Designing a minibinder against an archaeal DUF433 protein

The target is a DUF433 domain-containing protein from Archaea, possibly just one domain of it. Its binding site combines an N-terminal strand, the glycine-containing loop that follows, and one face of a later helix.

Target sequence: MMAIEAHAGILGGKPVIQGTRMPVDLLLELVDAGLSVDDILREYPHLKREDVLMVLQVARKAHETVRYERLRSTTEA

Starting minibinder, 94 residues: STTITVTVTRDGDDVRILMEVENLSDAAVEPAAIVLLIHQQARRLYKEGKLTTARQTKNFIRAEVREERRKNPAFEDVPLTVKATGPDADDDNQ

Predicted starting complex, target first:
Amino acid sequence: MMAIEAHAGILGGKPVIQGTRMPVDLLLELVDAGLSVDDILREYPHLKREDVLMVLQVARKAHETVRYERLRSTTEA
Amino acid sequence: STTITVTVTRDGDDVRILMEVENLSDAAVEPAAIVLLIHQQARRLYKEGKLTTARQTKNFIRAEVREERRKNPAFEDVPLTVKATGPDADDDNQ
């Protein structure tokens, strides 16, 4: 199970993995910088692999949806 | 199968918005991504003072999810619940 929460007390309300201060955006930045999931888990050992994998999958899709809205107008059907 | 739950909880003068996804399938990645975007929008509106209660925040999220579910058949196989808990949450059916 993956859980993402947001409230004012953590990073101005940015979404984080529940029970942590790990921002969803930081996970994306680390992967974009070339870190593997194993590298991320080494640096943040309190995270679970399943949660990291699920969050990255969902967050990357959300980010692509926002970036490509204009390009996606031809695929709305 | 994939289940998505969004829970809005009053926490003092703040709301906490929790999105839980169980058994994420490939087919549910897009529905989950859409719910994440709605989650972020609701949080932003709350921070801006445009949503002020857990009930208002829940109702906003539920309305946005309903609209996205209407236009995206991928949601059909994804059970999805939006609820509020805490002192100002008693009107789920309103």

All structures and outcomes here are computed, so they are plausible estimates and not measurements.

The binder's second strand pairs with the target's strand through backbone hydrogen bonds to target Met2, Ile4 and Ala6. The binder's first helix runs across the target's helix, around Val58 and Ala62, and reaches the loop at target Gly12. Each step mutates the parent, meaning the best design so far, and is compared with it.

What happens with D14E+V21M+E30D? The variant is expected to be a much weaker binder. In the parent, Asp14 hydrogen-bonds to the backbone of target Ala8, Val21 pairs with target Met2, and Glu30 lies against target Lys61. The variant cannot be placed reliably on the target, and no single mutation can be blamed.

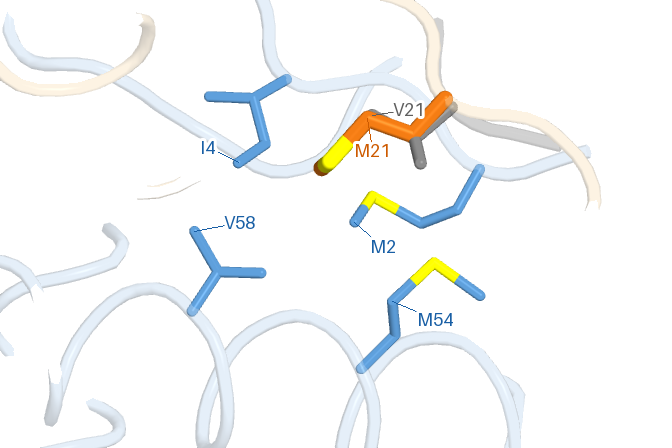
V21M is shown with the old side chain in gray, the new one in orange, and target Met2, Ile4, Met54 and Val58 in blue. In every panel, a dashed line is a polar contact in that particular model; the text counts only contacts that most of the models share.

How does I17L+M19I+V29F fare? It is predicted to be highly deleterious. The parent's Ile17 and Met19 pair with target Ala6 and Ile4, while its Val29 rests on target Gln57 and Lys61. All three positions stay hydrophobic, yet no dependable binding arrangement emerges, which suggests that shape matters at one or more of them.

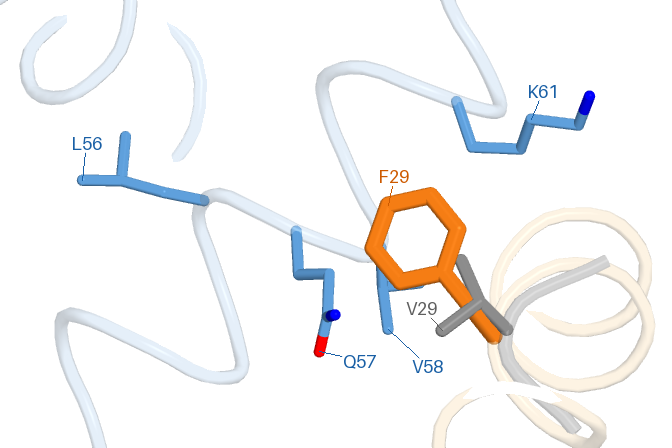
V29F is overlaid on the parent's pose beside target Leu56, Gln57, Val58 and Lys61.

What about R16P+E22M+R43Q? The combination is predicted to be neutral, and the parent stays. Binder Pro16 touches target His7 but lacks arginine's salt bridge to target Glu5, while binder Met22 makes fuller contact with target Met1. On the binder helix, Gln43 gives up target His7 and Ala8 and hydrogen-bonds to the backbone of target Ala6. Gains and losses may cancel.

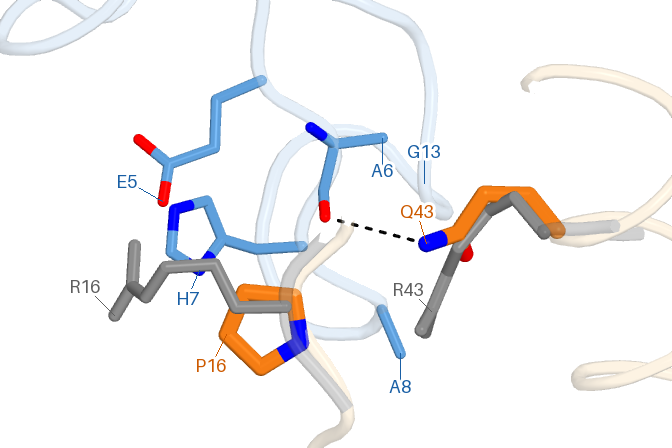
R43Q and R16P appear with target Glu5, Ala6, His7, Ala8 and Gly13.

What does A32R do? It is predicted to be severely damaging. The small Ala32 of the binder helix sits against target Val58, and with arginine the complex has no convincing arrangement. A long, charged side chain probably cannot fit this close hydrophobic contact.

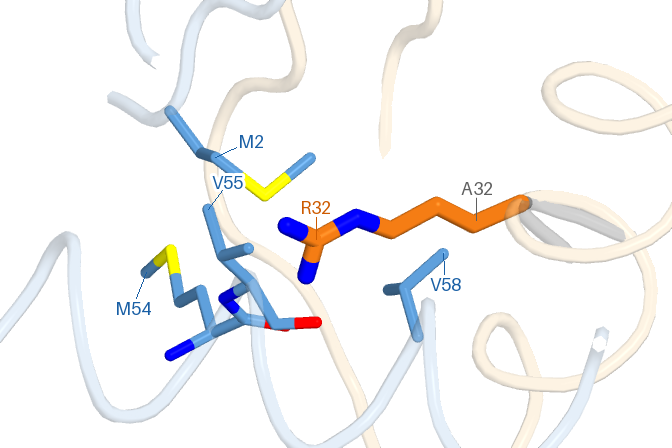
A32R is overlaid on the parent's pose near target Met2, Met54, Val55 and Val58.

And V15F, on the binder strand? It is predicted to be tolerated, without enough benefit to be kept. Val15 only grazes target Ala6 and His7, whereas Phe15 pairs with the backbone of target Ala8. Binder Asp14 loses its own hydrogen bond to that residue, so one bond may simply replace another.

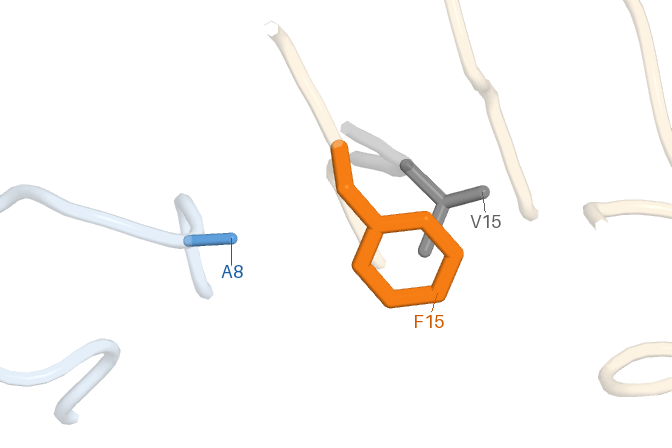
V15F is shown beside target Ala8.

Where does R16I+E20L+L37S lead? This step is far inferior by the score. Binder Ile16 still touches target Glu5 and His7 but forms no salt bridge, and Leu20 adds contact with target Ala3. The parent's Leu37 covers target Ala62, Thr65 and Val66, while serine hardly reaches the first of these. Since the salt bridge also disappears in an earlier neutral step, the lost leucine is the likelier cause, though it is not tested alone.

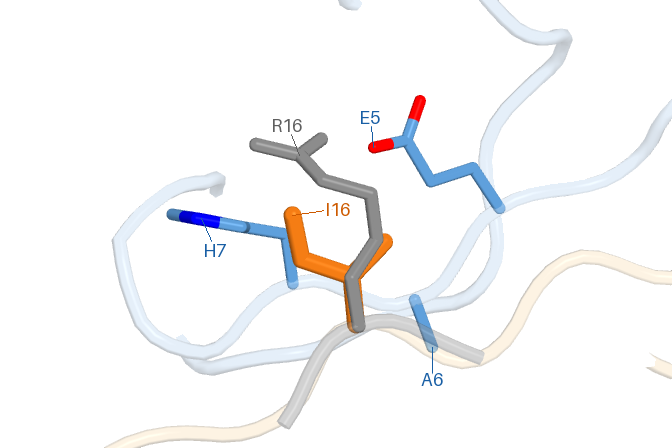
R16I appears with target Glu5, Ala6 and His7.

What follows from E22L? It is predicted to be harmless, and the parent is unchanged. Leucine rests on target Met1, which the binder's glutamate only brushes. Extra contact at the very end of the target chain seems to be worth little.

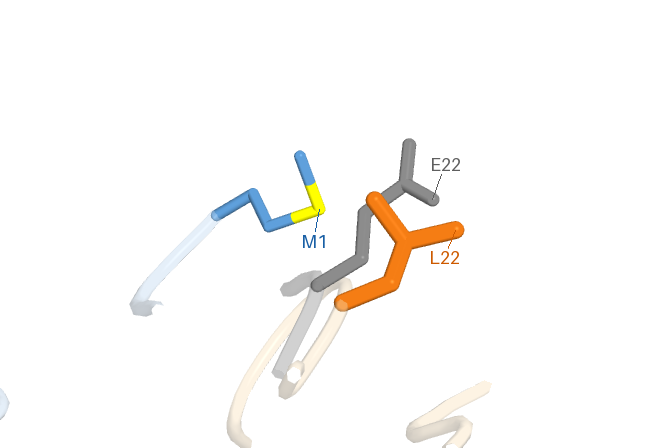
E22L is shown next to target Met1.

How does the design respond to M19V? It is expected to be a far weaker binder. The parent's Met19 pairs with target Ile4 through the backbone, and the valine variant finds no trustworthy placement. Backbone pairing alone does not explain this. Perhaps a side chain branched at its beta carbon fits poorly here, which would also agree with the step containing M19I.

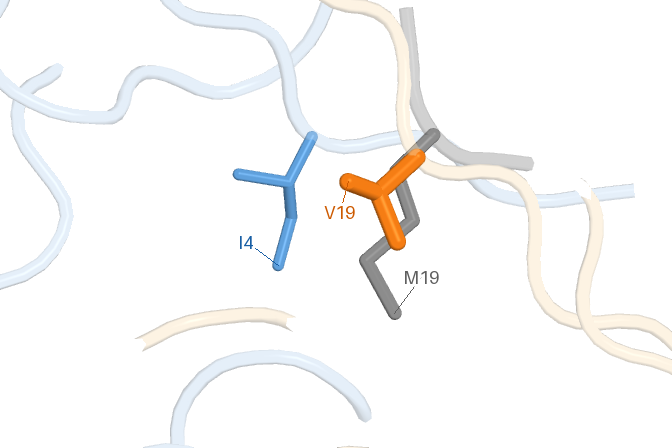
M19V is shown beside target Ile4.

What comes of H39A? The mutation is predicted to be neutral and is not carried forward. Binder His39 lies against target Ala6, whereas alanine makes no lasting contact, and binder Leu36 and Arg43 also lose some packing. The histidine apparently contributes little overall.

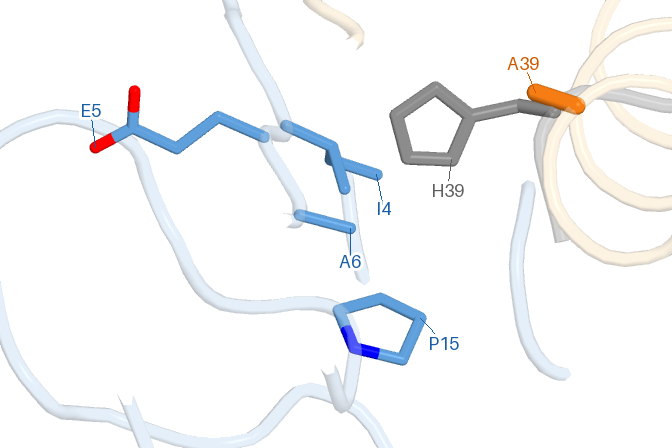
H39A appears with target Ile4, Glu5, Ala6 and Pro15.

What about R43M, a turn further along the helix? It is predicted to be beneficial, and this variant becomes the parent. Methionine covers the same target residues as arginine: Ala6, His7, Ala8 and Gly13. Target Ala8 also gains backbone pairing with binder Val15, packing from binder Tyr46, and a hydrogen bond from binder Lys47. A flexible, uncharged side chain plausibly suits this patch of mostly small residues and lets its neighbors settle closer.

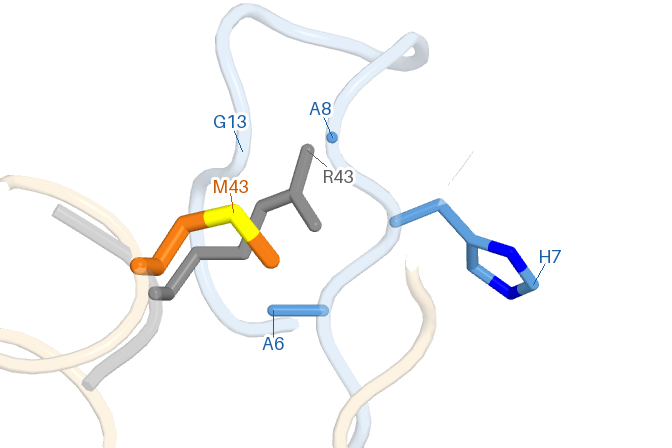
R43M is shown among target Ala6, His7, Ala8 and Gly13.

How does H39M+K47R+D92N compare? It is far superior by the score, and all three mutations pass into the new parent. Binder His39, by now touching target Ile4, Glu5 and Ala6, gives way to a methionine on the first two. Binder Arg47 stays against target Gly12 and hydrogen-bonds to its backbone, where lysine bonds to target Ala8. Binder position 92, in a loop, has no stable target contact either way. Elsewhere, binder Met19, Glu22 and Leu36 gain packing on target Ile4, Met1 and Pro15, respectively. Better hydrophobic enclosure of target Ile4 and a well-placed bond to the loop may both contribute, but their shares cannot be separated.

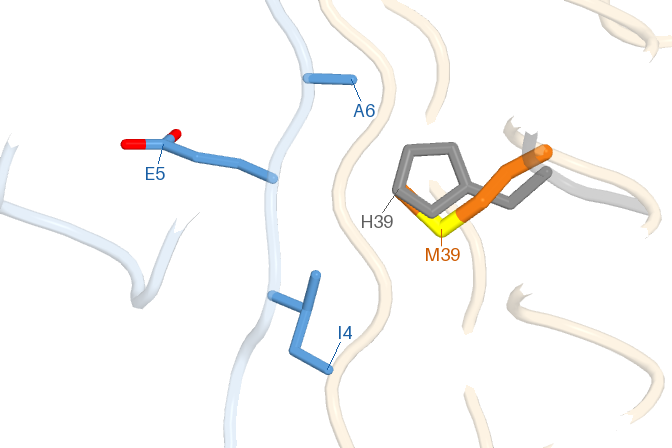
H39M appears with target Ile4, Glu5 and Ala6.

What is the effect of V29I+M43L+R47A? It is predicted to be harmful. Binder Ile29 keeps valine's contacts with target Gln57 and Lys61, but Leu43 no longer reaches target His7, and Ala47 loses both the hydrogen bond and the packing at target Gly12. A looser hold around the target loop is a reasonable explanation.

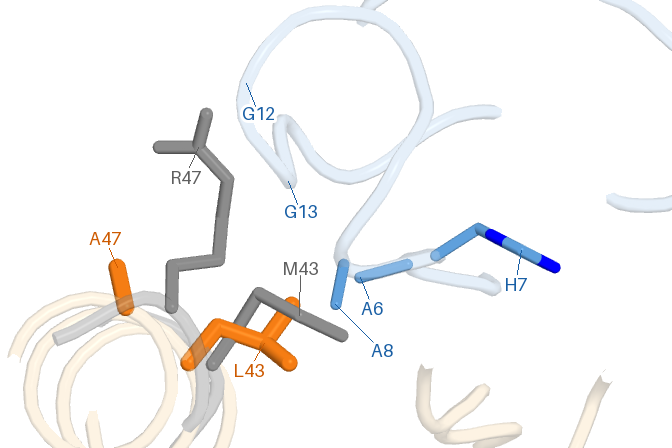
M43L and R47A are shown with target Ala6, His7, Ala8, Gly12 and Gly13.

What happens with M19L? It is predicted to be tolerated, though the parent keeps methionine. Leucine preserves the backbone pairing with target Ile4 while losing the packing there, and binder Arg47 gains a hydrogen bond to target Ala8. Leucine branches further from the backbone than valine, which supports the idea that beta branching is the difficulty at this position.

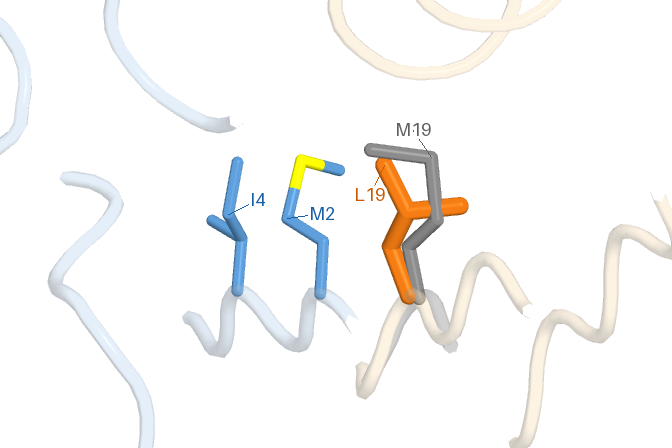
M19L appears beside target Met2 and Ile4.

And I17K, two residues earlier? The variant is expected to be a weaker binder. Pairing with target Ala6 survives, and binder Asp14 gains a hydrogen bond to target His7, but binder Val15 and Met39 lose their contacts with target Ala8 and Ile4, respectively. Isoleucine's hydrophobic bulk may support the surrounding interface in a way that charged lysine cannot.

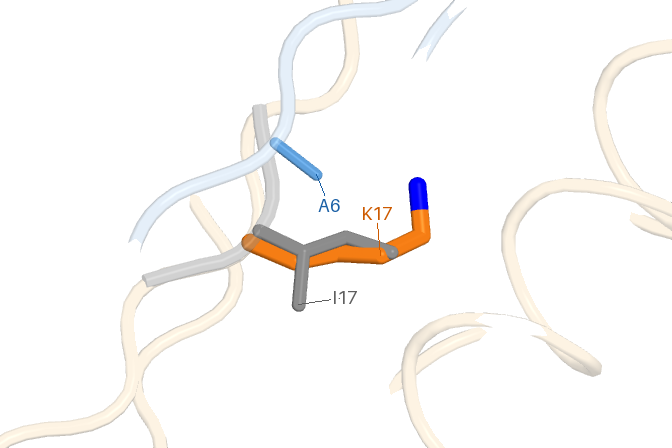
I17K is shown next to target Ala6.

Where does V15L+M19R+A32G leave the design? The step is predicted to be strongly deleterious. Binder Leu15 and Arg19 retain their backbone pairing, but target Ile4 loses packing from binder positions 19 and 39. Binder Gly32 scarcely reaches target Val58, and Val21 no longer packs against target Met2. Adding a charge while thinning the hydrophobic contacts probably accounts for the loss, although no mutation is isolated.

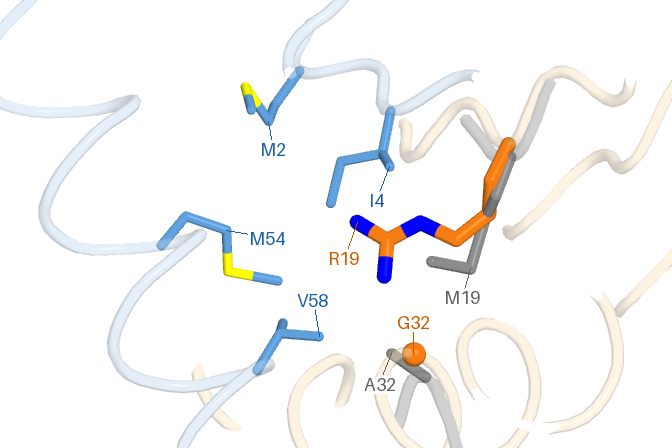
M19R and A32G appear with target Met2, Ile4, Met54 and Val58.

What does I17G do? It is inferior by the score. Glycine still pairs with target Ala6, while binder Ala33 loses contact with target Val58. As with lysine, the backbone bond seems insufficient without the hydrophobic side chain, and glycine may also make the strand more flexible.

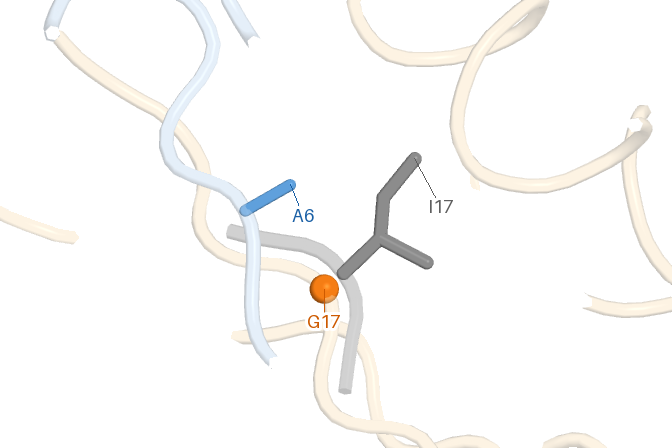
I17G is shown beside target Ala6.

How does A33W fare? It is predicted to be very damaging. The parent's Ala33 nestles against target Val58, Lys61 and Ala62. Tryptophan leaves target Lys61 and adds target Ala59, Arg67 and Leu71, and binder Asp26 gains a hydrogen bond to target Gln57. However, binder Glu30 loses target Lys61, and binder Leu37 loses target Ala62 and Thr65. The large ring seems to gain its contacts by disturbing the fit between the helices.

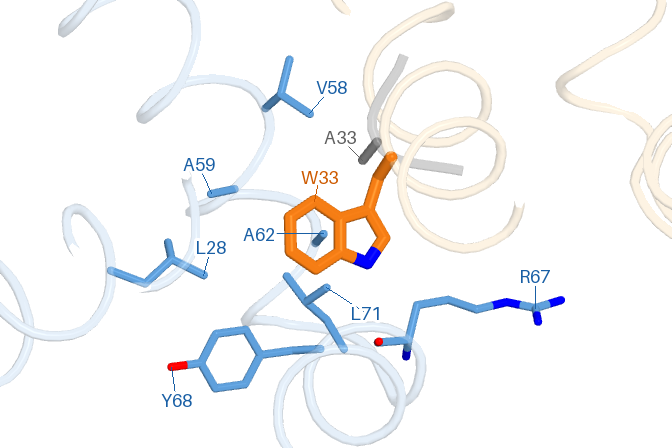
A33W appears with target residues including Val58, Ala59, Ala62, Arg67 and Leu71.

The best design overall carries H39M+R43M+K47R+D92N. Its interface is modelled with confidence, and it is expected to be a much stronger binder than the starting design.

Final sequence: STTITVTVTRDGDDVRILMEVENLSDAAVEPAAIVLLIMQQAMRLYREGKLTTARQTKNFIRAEVREERRKNPAFEDVPLTVKATGPDADDNNQ

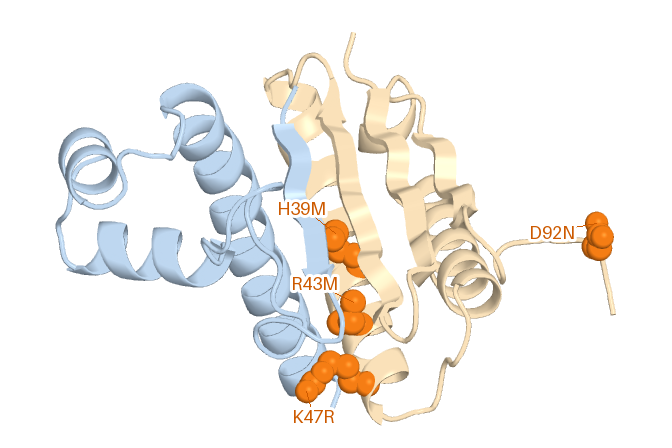
The whole final complex is shown with the target in pale blue, the binder in pale orange, and side chains that differ from the start as orange spheres.

What, then, does this target want from a binder? The predictions favor a strand whose positions 15, 17, 19 and 21 pair with target Ala8, Ala6, Ile4 and Met2, with hydrophobic isoleucine at 17 and methionine or leucine at 19. Against the target helix, they favor small alanines at binder positions 32 and 33 and probably a leucine at 37. Toward the target strand and loop, they favor methionine at binder position 43 and, on evidence from combined mutations, methionine at 39 with a long hydrogen-bond donor such as arginine at 47.

Binder positions 15 and 22 appear to accept other side chains with little effect. The predictions argue against lysine or glycine at 17, valine and possibly isoleucine or arginine at 19, and bulky residues at 32 or 33, where preserving a close fit seems to matter more than adding contacts.